# Editing a minibinder against a VOC family protein

The target was a VOC family protein from Clostridioides mangenotii.

Target sequence: MNLCWITIKVNNLEESLKFYNEVIGLNISERFNTPDGTEFAMLGKNNEAKIELIYNPNHTNVKTSEDMTIGFFVDSQEIALNIMEKNNIKVIRGPISPNPDVSFFFVKDPNGYEIQLVDKK

Starting binder sequence: SELEREIRAAQATARKMTADSQALLDEVRRTGEVNDLTMTIAENAVRMFIMARARLKELLGGVETAESARLSESIANIYAELNNRYVAAQQ

Modelled complex:
């Protein structure tokens, strides 16, 4: 079995796209809209697991959980922290370095999901 | 070739997801029944269609075919009708 996608139901597609595409740096591989106003976006390179974002204008009170974390590798923790500050994204936990080879911190996405940013040194 | 096989597999997926969506809509039109399972099936079909379309575009050097465009319009319209009926049924 292979991980194919994670689907996030969102109240504001553009806000989540800004976070996952512009802040996190995931590639927007597809966008797809249906005439009822539902909006789909797929983020990730081909042959990579995707984050799928779905906005439904008729279901705007989506439920979120604090019991899920989505992890991303970053090339530089210092650059990632500066990006979060520039975008007014609060670090909710860390930075933490359990040994010299590992450093990470946590933020929340616009929907309230926990995001871990891991510097792969 | 492996490339030709991948193109045909992605084309087959796009066609199947559109056809399955149409069959789902035909059943909803016949019975008047639309529920959470209906929308689960419809959403999965759109998701798999979108992934197949993205794969085809990559394999074809960034080009979207006329068939892909027609299928995109078809599955989008089918989904919209299903979702509109679902919302109405919840009220």
């Amino acid at each position: 079995m292979n991980l194919c996608w994670i689907t996030i139901k969102v109240n504001n597609l553009e806000e989540s796209l800004k976070f996952y595409n512009e802040v996190i740096g995931l590639n927007i591989s597809e966008r797809f809209n249906t005439p009822d106003g539902t909006e789909f976006a797929m983020l990730g390179k081909n042959n990579e697991a995707k984050i799928e974002l779905i906005y439904n204008p008729n279901h705007t009170n989506v439920k979120t959980s604090e019991d899920m974390t989505i992890g991303f590798f970053v090339d530089s923790q210092e650059i990632a922290l500066n990006i979060m500050e520039k975008n007014n994204i609060k670090v909710i936990r860390g930075p933490i370095s359990p040994n010299p080879d590992v450093s990470f911190f946590f933020v929340k996405d616009p929907n309230g999901y926990e995001i871990q940013l891991v510097d792969k040194k | 070739s492996e490339l030709e096989r991948e193109i045909r597999a992605a084309q087959a997926t796009a066609r199947k997801m559109t056809a399955d969506s149409q069959a789902l809509l035909d059943e909803v039109r016949r019975t008047g029944e639309v529920n959470d399972l209906t929308m689960t099936i419809a959403e999965n079909a759109v998701r798999m269609f979108i992934m197949a379309r993205a794969r085809l575009k990559e394999l074809l050097g960034g080009v979207e075919t006329a068939e892909s465009a027609r299928l995109s319009e078809s599955i989008a319209n089918i989904y919209a009708e299903l979702n509109n009926r679902y919302v109405a049924a919840q009220q």

Every structure and outcome here was predicted by computation, and none was measured.

1. The Thr18Val edit was predicted to be neutral for affinity. Position 18 sat on the binder's first helix, where neither threonine nor valine made lasting contact with the target, so trading a hydroxyl for a methyl group probably left the interface alone. The starting binder remained the best design so far.

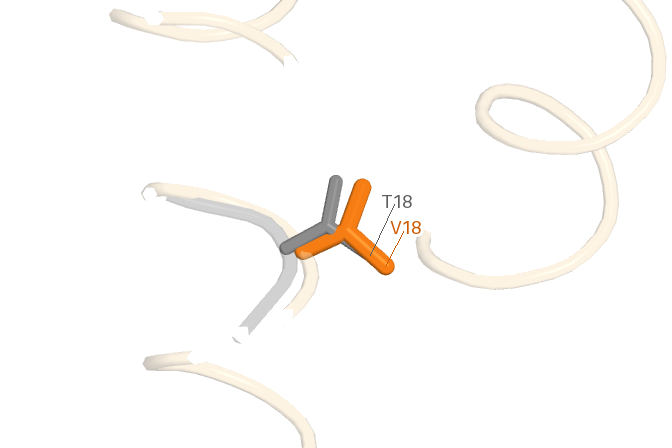
Thr18Val, with the old side chain in gray and the new one in orange; target residues, blue in these close-ups, are too distant to appear here. Here and below, any dashes link polar atoms that lie close in one sampled model; the text goes by what most predictions agree on, which may be fewer bonds.

2. With Ala54Arg and Ala76Leu together, the mutant was predicted to bind far worse. Ala54, on the binder's second helix, had rested against target Glu30, and Ala76, on its third, against target Phe32 and Thr34. The mutant could not be placed reliably on the target. Larger side chains may have crowded either site, but neither edit could be blamed alone, and both were dropped.

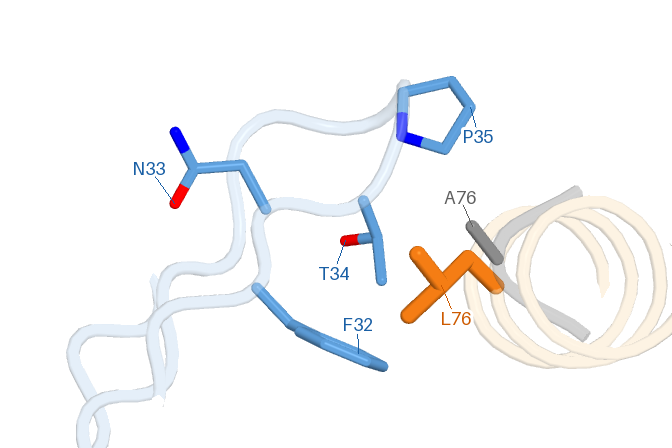
Ala76Leu beside target Phe32, Asn33, Thr34 and Pro35.

3. Against the best design so far, Ala76Thr sharply lowered predicted affinity. Again no dependable binding arrangement emerged, this time after a single edit. Threonine branches close to the backbone and adds a polar group, and the space beside target Phe32 and Thr34 seemed too tight for it. Alanine stayed.

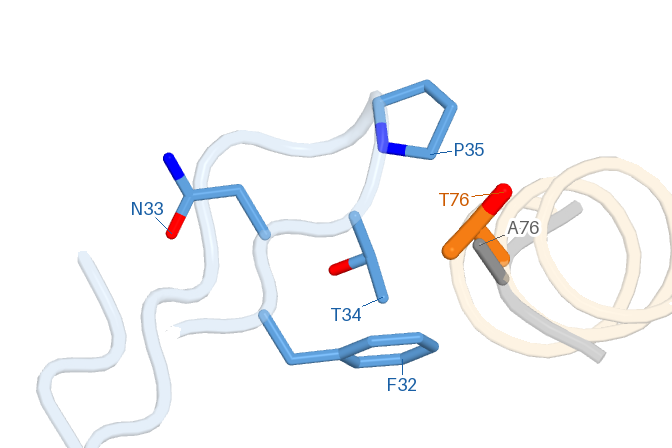
Ala76Thr with target residues Phe32 through Pro35.

4. Once Ala88Arg was made, the binder was expected to grip the target about as tightly as before. Near the end of the third helix, neither alanine nor the much longer, charged arginine found a steady partner on the target. The edit was not kept.

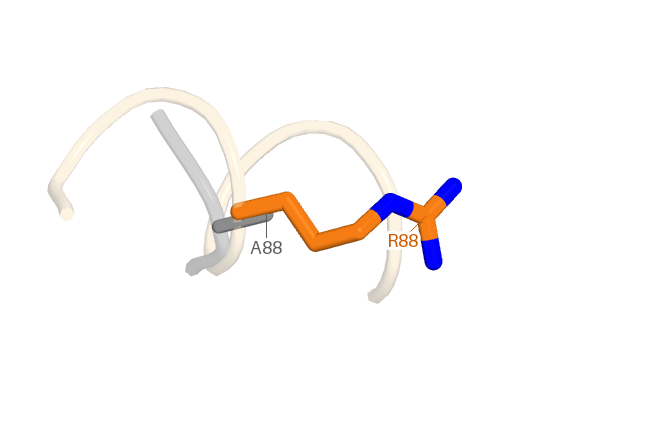
Ala88Arg, with no target residue near enough to show.

5. For Met48Phe, the predicted effect on binding was favorable. The methionine, on the second helix, had made no consistent contact, whereas phenylalanine settled against target Trp5, plausibly because its flat ring suited that broad aromatic side chain. Elsewhere, binder Arg55 met target Asn46, and binder Ile50 lost touch with target Phe40. This mutant became the best design so far.

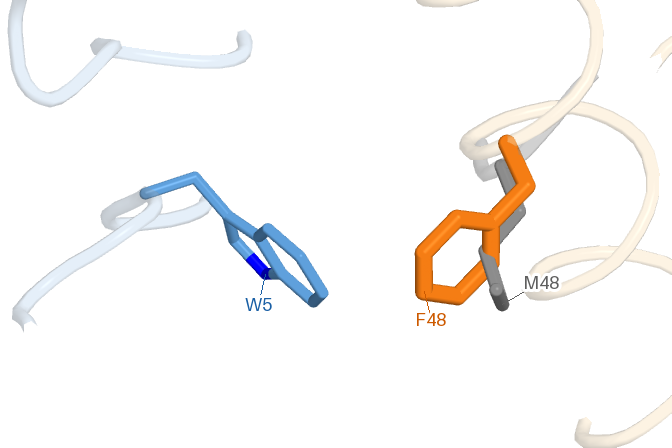
Met48Phe next to target Trp5.

6. The Arg55Val edit enhanced predicted affinity further. Both side chains leaned on target Asn46 from the second helix, but with valine in place, the backbone of binder Ala54 gained hydrogen bonds to target Glu30 and Asn46. Replacing a long, flexible side chain with a compact one may have let the helix sit closer. Val55 was carried forward alongside Phe48.

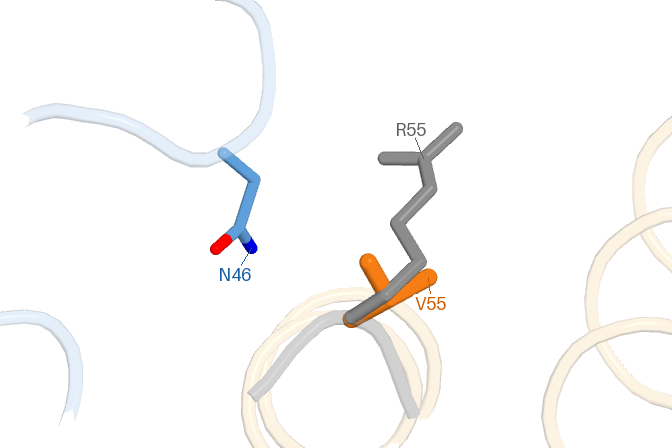
Arg55Val next to target Asn46.

7. The mutant combining Ala54Gln and Ala80Asn was modelled as binding far worse. Binder Ala54 had nestled against target Ser29 and Glu30 while making its backbone hydrogen bonds, and Ala80, on the binder's third helix, had touched target Pro35 and Asp36. The new complex was too uncertain to read contacts from. Crowding was a plausible cause, though the two effects could not be separated. Both alanines stayed.

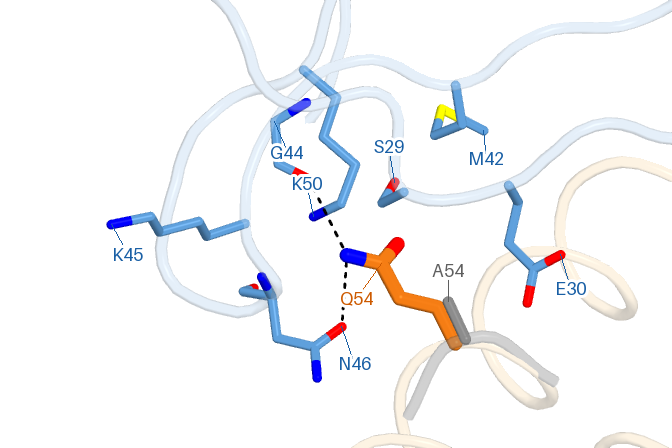
Ala54Gln among target residues including Ser29, Glu30, Met42 and Asn46.

8. Relative to the best design so far, Tyr79Leu lowered computed affinity. From the third helix, tyrosine had covered target Thr34, Thr38 and Phe40, and leucine no longer reached Thr38. Binder Asn83 gained a hydrogen bond to that threonine and binder Ile50 regained target Phe40, but these apparently did not make up for the missing ring. The edit was discarded.

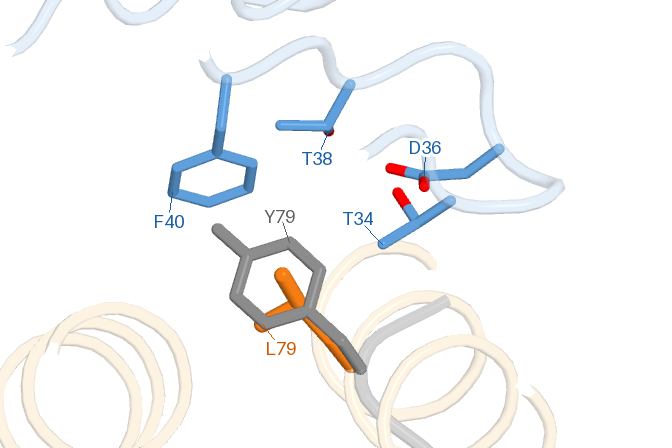
Tyr79Leu with target Thr34, Asp36, Thr38 and Phe40.

9. With Arg47Val and Glu58His in the second helix, the binder was expected to hold the target much more loosely. Valine still touched target Trp5 and Glu52 but lost arginine's salt bridge to the latter, while histidine only grazed target Asn46, to which glutamate had hydrogen-bonded. Binder Ala54 and Val55 also let go of that asparagine, although binder Phe49 picked up target Phe32. Lost polar interactions at either site could have explained the drop, and neither edit was kept.

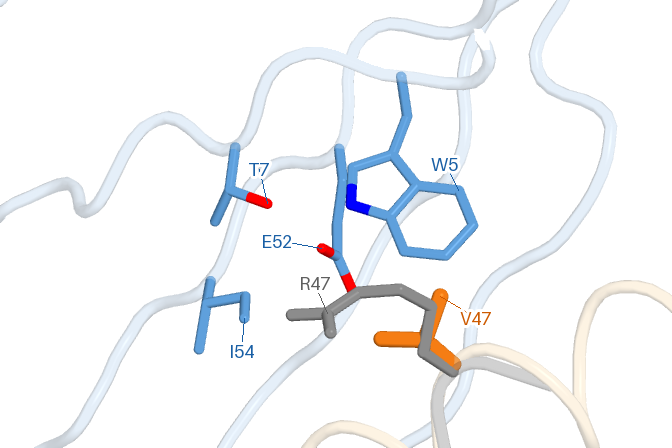
Arg47Val with target Trp5, Thr7, Glu52 and Ile54.

10. For Arg53Lys with Ile75Lys, the computed verdict on binding was strongly unfavorable. On the second helix, Lys53 kept the salt bridge to target Glu30 but lost arginine's contact with target Phe32 and its hydrogen bond to the backbone of target Arg31. Binder Ala54 also parted from target Glu30. On the third helix, Lys75 touched target Phe32 as isoleucine had, but brought a charge to a nonpolar patch. That charge, the loss of arginine's flat hydrogen-bonding tip, or both may have been responsible. The pair was dropped.

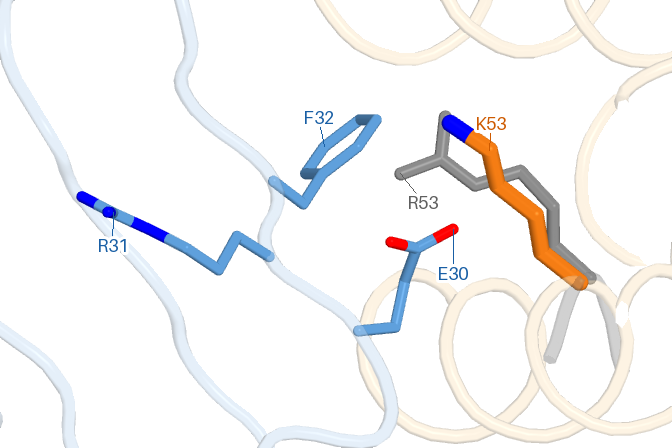
Arg53Lys beside target Glu30, Arg31 and Phe32.

11. Together, the Ala14Gln and Thr40Ser edits improved predicted affinity. Neither position 14 on the first helix nor position 40 on the second engaged the target steadily, before or after. The contacts did not explain the gain, and neither edit was tried alone. Both were carried forward in the new best design so far.

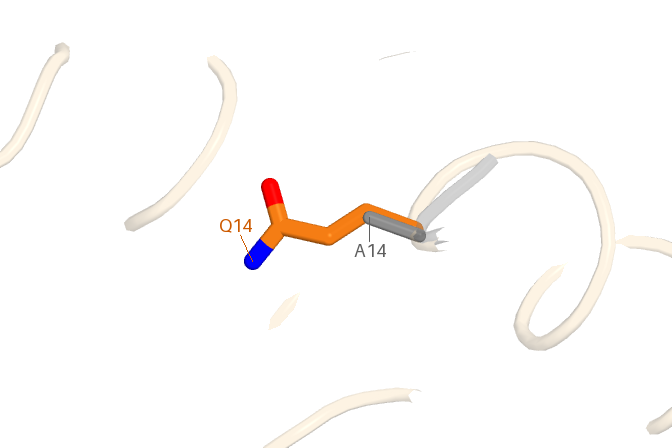
Ala14Gln, with no target residue within drawing distance.

12. The Ser72Tyr mutant was predicted to bind worse. Serine, on the third helix, had only brushed target Phe32, while tyrosine lay against it and hydrogen-bonded to the backbone of target Asn33. However, binder Arg53 lost its hold on target Phe32 and the backbone of target Arg31. The large ring seemed to displace interactions worth more than those it added, and serine was retained.

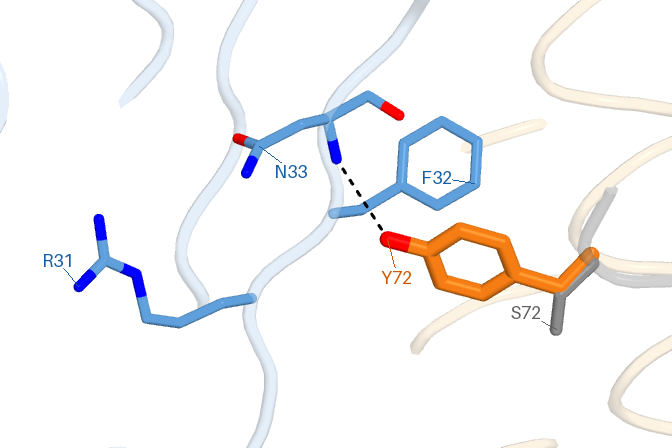
Ser72Tyr beside target Arg31, Phe32 and Asn33.

13. Compared with the best design so far, Val87Asn left predicted affinity about level. Both residues met target Asn58 from late in the third helix, and binder Asn83 gained a hydrogen bond to target Thr38 without evident benefit. This spot appeared to accept polar and nonpolar side chains alike. Valine stayed.

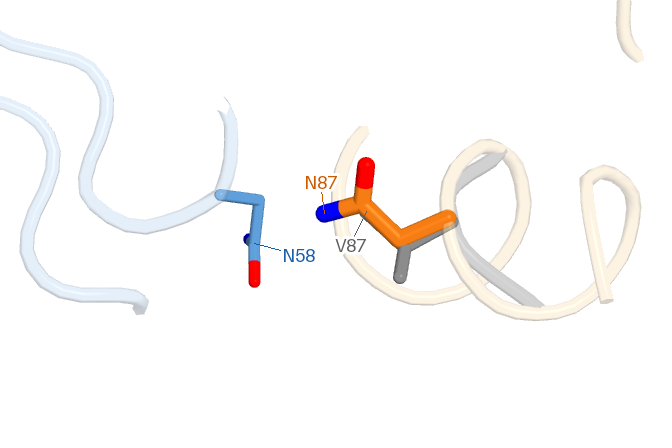
Val87Asn next to target Asn58.

14. After Arg47Asp, the binder was expected to grip the target more loosely. Aspartate touched target Trp5 and Met42, but it put a negative charge near target Glu52, where arginine had formed a salt bridge. Turning attraction into repulsion probably caused the loss. The edit was rejected.

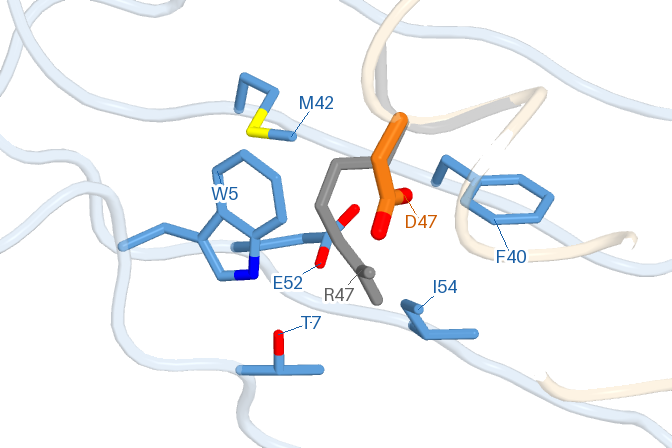
Arg47Asp among target residues including Trp5, Met42 and Glu52.

15. For Glu58Tyr, the binding prediction was unfavorable. Glutamate's hydrogen bond to target Asn46 gave way to a glancing contact, and the backbone of binder Ala54 lost its bond to the same residue. Histidine had shown a similar pattern in mutant 9, suggesting that a ring here fitted poorly with the polar network around that asparagine. Glutamate remained.

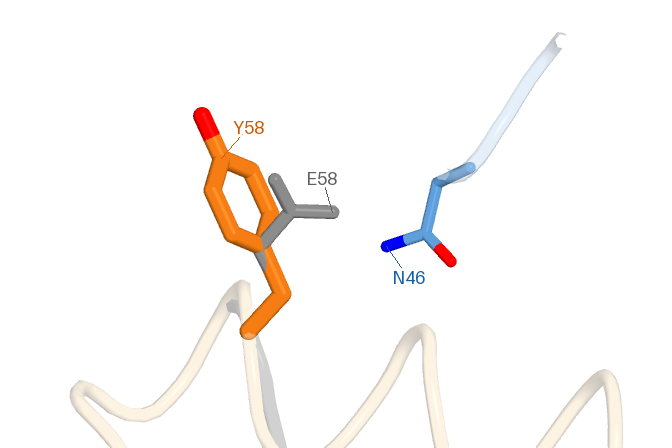
Glu58Tyr next to target Asn46.

16. The Val46His edit greatly reduced predicted affinity. Like valine, histidine reached from the second helix to target Phe32 and Phe40. New contacts appeared elsewhere, including a hydrogen bond from binder Arg47 to target Thr7, while binder Ala54 lost its backbone bond to target Glu30. A larger, polar ring was probably a poor match for the two phenylalanines, whatever was gained nearby. The edit was dropped.

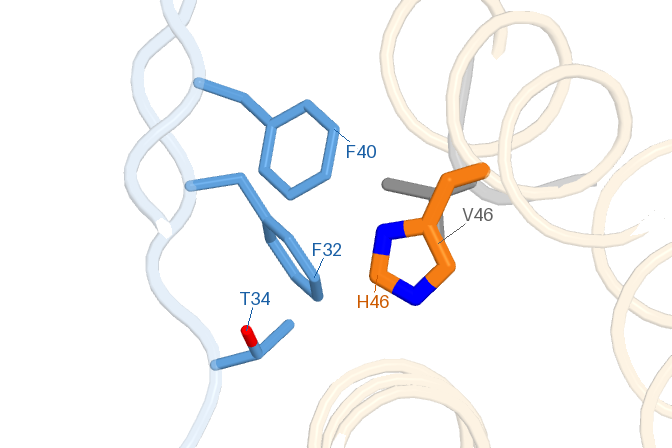
Val46His with target Phe32, Thr34 and Phe40.

17. The Phe48Met mutant, which reversed an earlier edit, was modelled as binding about the same. Methionine now touched target Trp5 as phenylalanine did, which it had not done in the starting binder. The edits adopted since mutant 5 may have helped it reach, making the ring less important. Phe48 stayed in the binder.

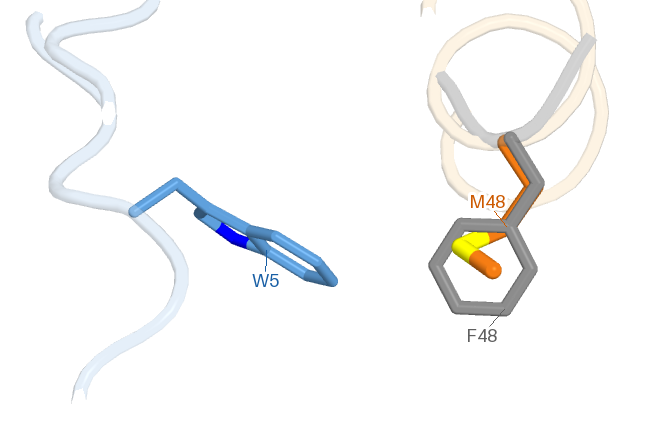
Phe48Met next to target Trp5.

18. With the best design so far as the baseline, Ala80Ser kept computed affinity roughly unchanged. Serine preserved alanine's contacts with target Pro35 and Asp36 and added a hydrogen bond to the latter's backbone. That bond may only have repaid the cost of pulling the hydroxyl out of water. The edit was not adopted.

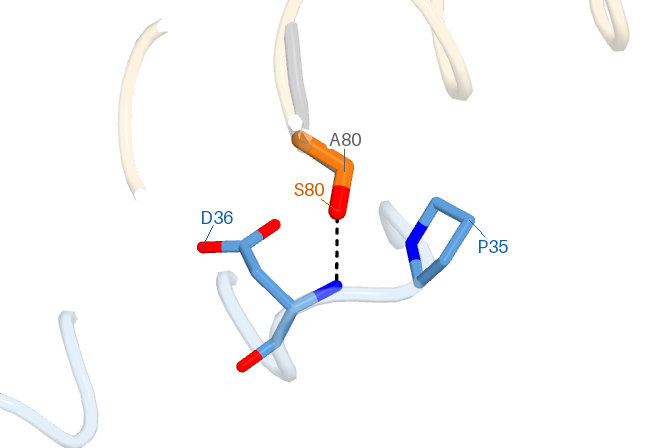
Ala80Ser beside target Pro35 and Asp36.

19. Once Ala76Gly was made, the binder was predicted to hold on about as tightly as the best design so far. Alanine had sat against target Phe32 and Thr34, whereas glycine only skimmed these and target Pro35, and binder Arg53 slipped off the phenylalanine. Set beside the threonine result, this suggested that the site tolerated a gap far better than extra bulk. Alanine was retained.

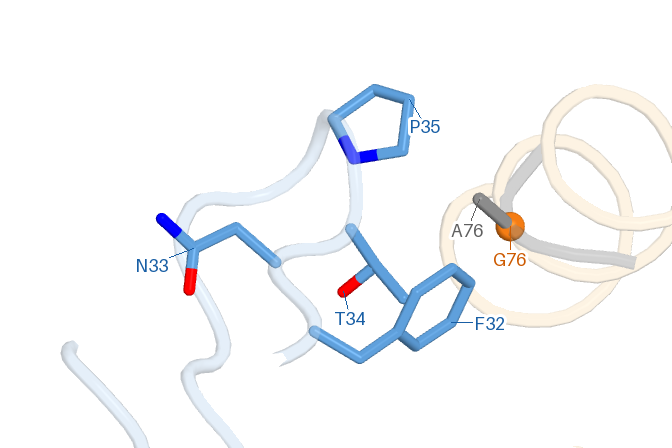
Ala76Gly with target Phe32, Asn33, Thr34 and Pro35.

The best design overall was mutant 11, which carried Ala14Gln, Thr40Ser, Met48Phe and Arg55Val. It was predicted to bind far better than the starting binder, with a confidently modelled interface.

Final binder sequence: SELEREIRAAQATQRKMTADSQALLDEVRRTGEVNDLTMSIAENAVRFFIMARAVLKELLGGVETAESARLSESIANIYAELNNRYVAAQQ

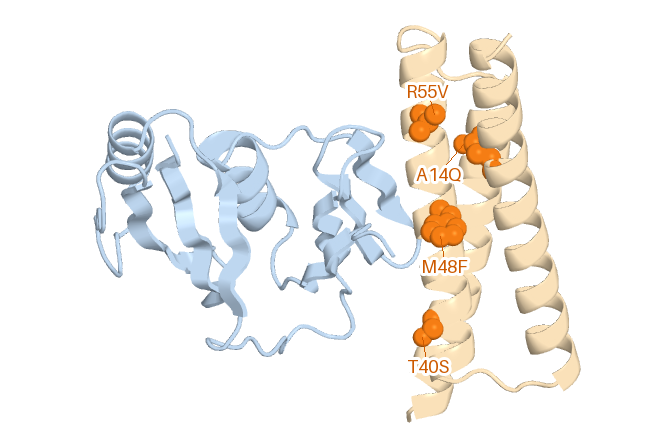
The final complex, with the target in pale blue, the binder in pale orange and the side chains changed from the start as orange spheres.

For this target, the predictions favored a binder whose second and third helices laid nonpolar side chains over the target's strands. Binder Val46, Ile50, Ile75 and Tyr79 covered the patch around target Phe32 and Phe40, with valine preferred to histidine at 46 and tyrosine to leucine at 79. Binder Met51 and Phe48 covered target Trp5, although methionine served about as well at 48 in the final design.

Around that core, the predictions favored matched charges and hydrogen bonds. Binder Arg47 paired with target Glu52, binder Arg53 with target Glu30, and binder Glu58 with target Asn46, where a compact valine at binder position 55 also helped. Salt bridges from binder Glu43 to target Lys9 and from binder Lys57 to target Glu30 were present but never probed. Binder Gln14 and Ser40 helped as a pair, for no reason visible in the contacts.

Where the helices came close to the target, the predictions favored small side chains on the binder: alanine or glycine at 76, alanine or serine at 80, and probably alanine at 54, which was never edited alone. They argued against extra bulk at 76, a negative charge at 47, a polar ring at 46, and tyrosine at 58 or 72, where it disturbed the hydrogen bonds of neighboring residues.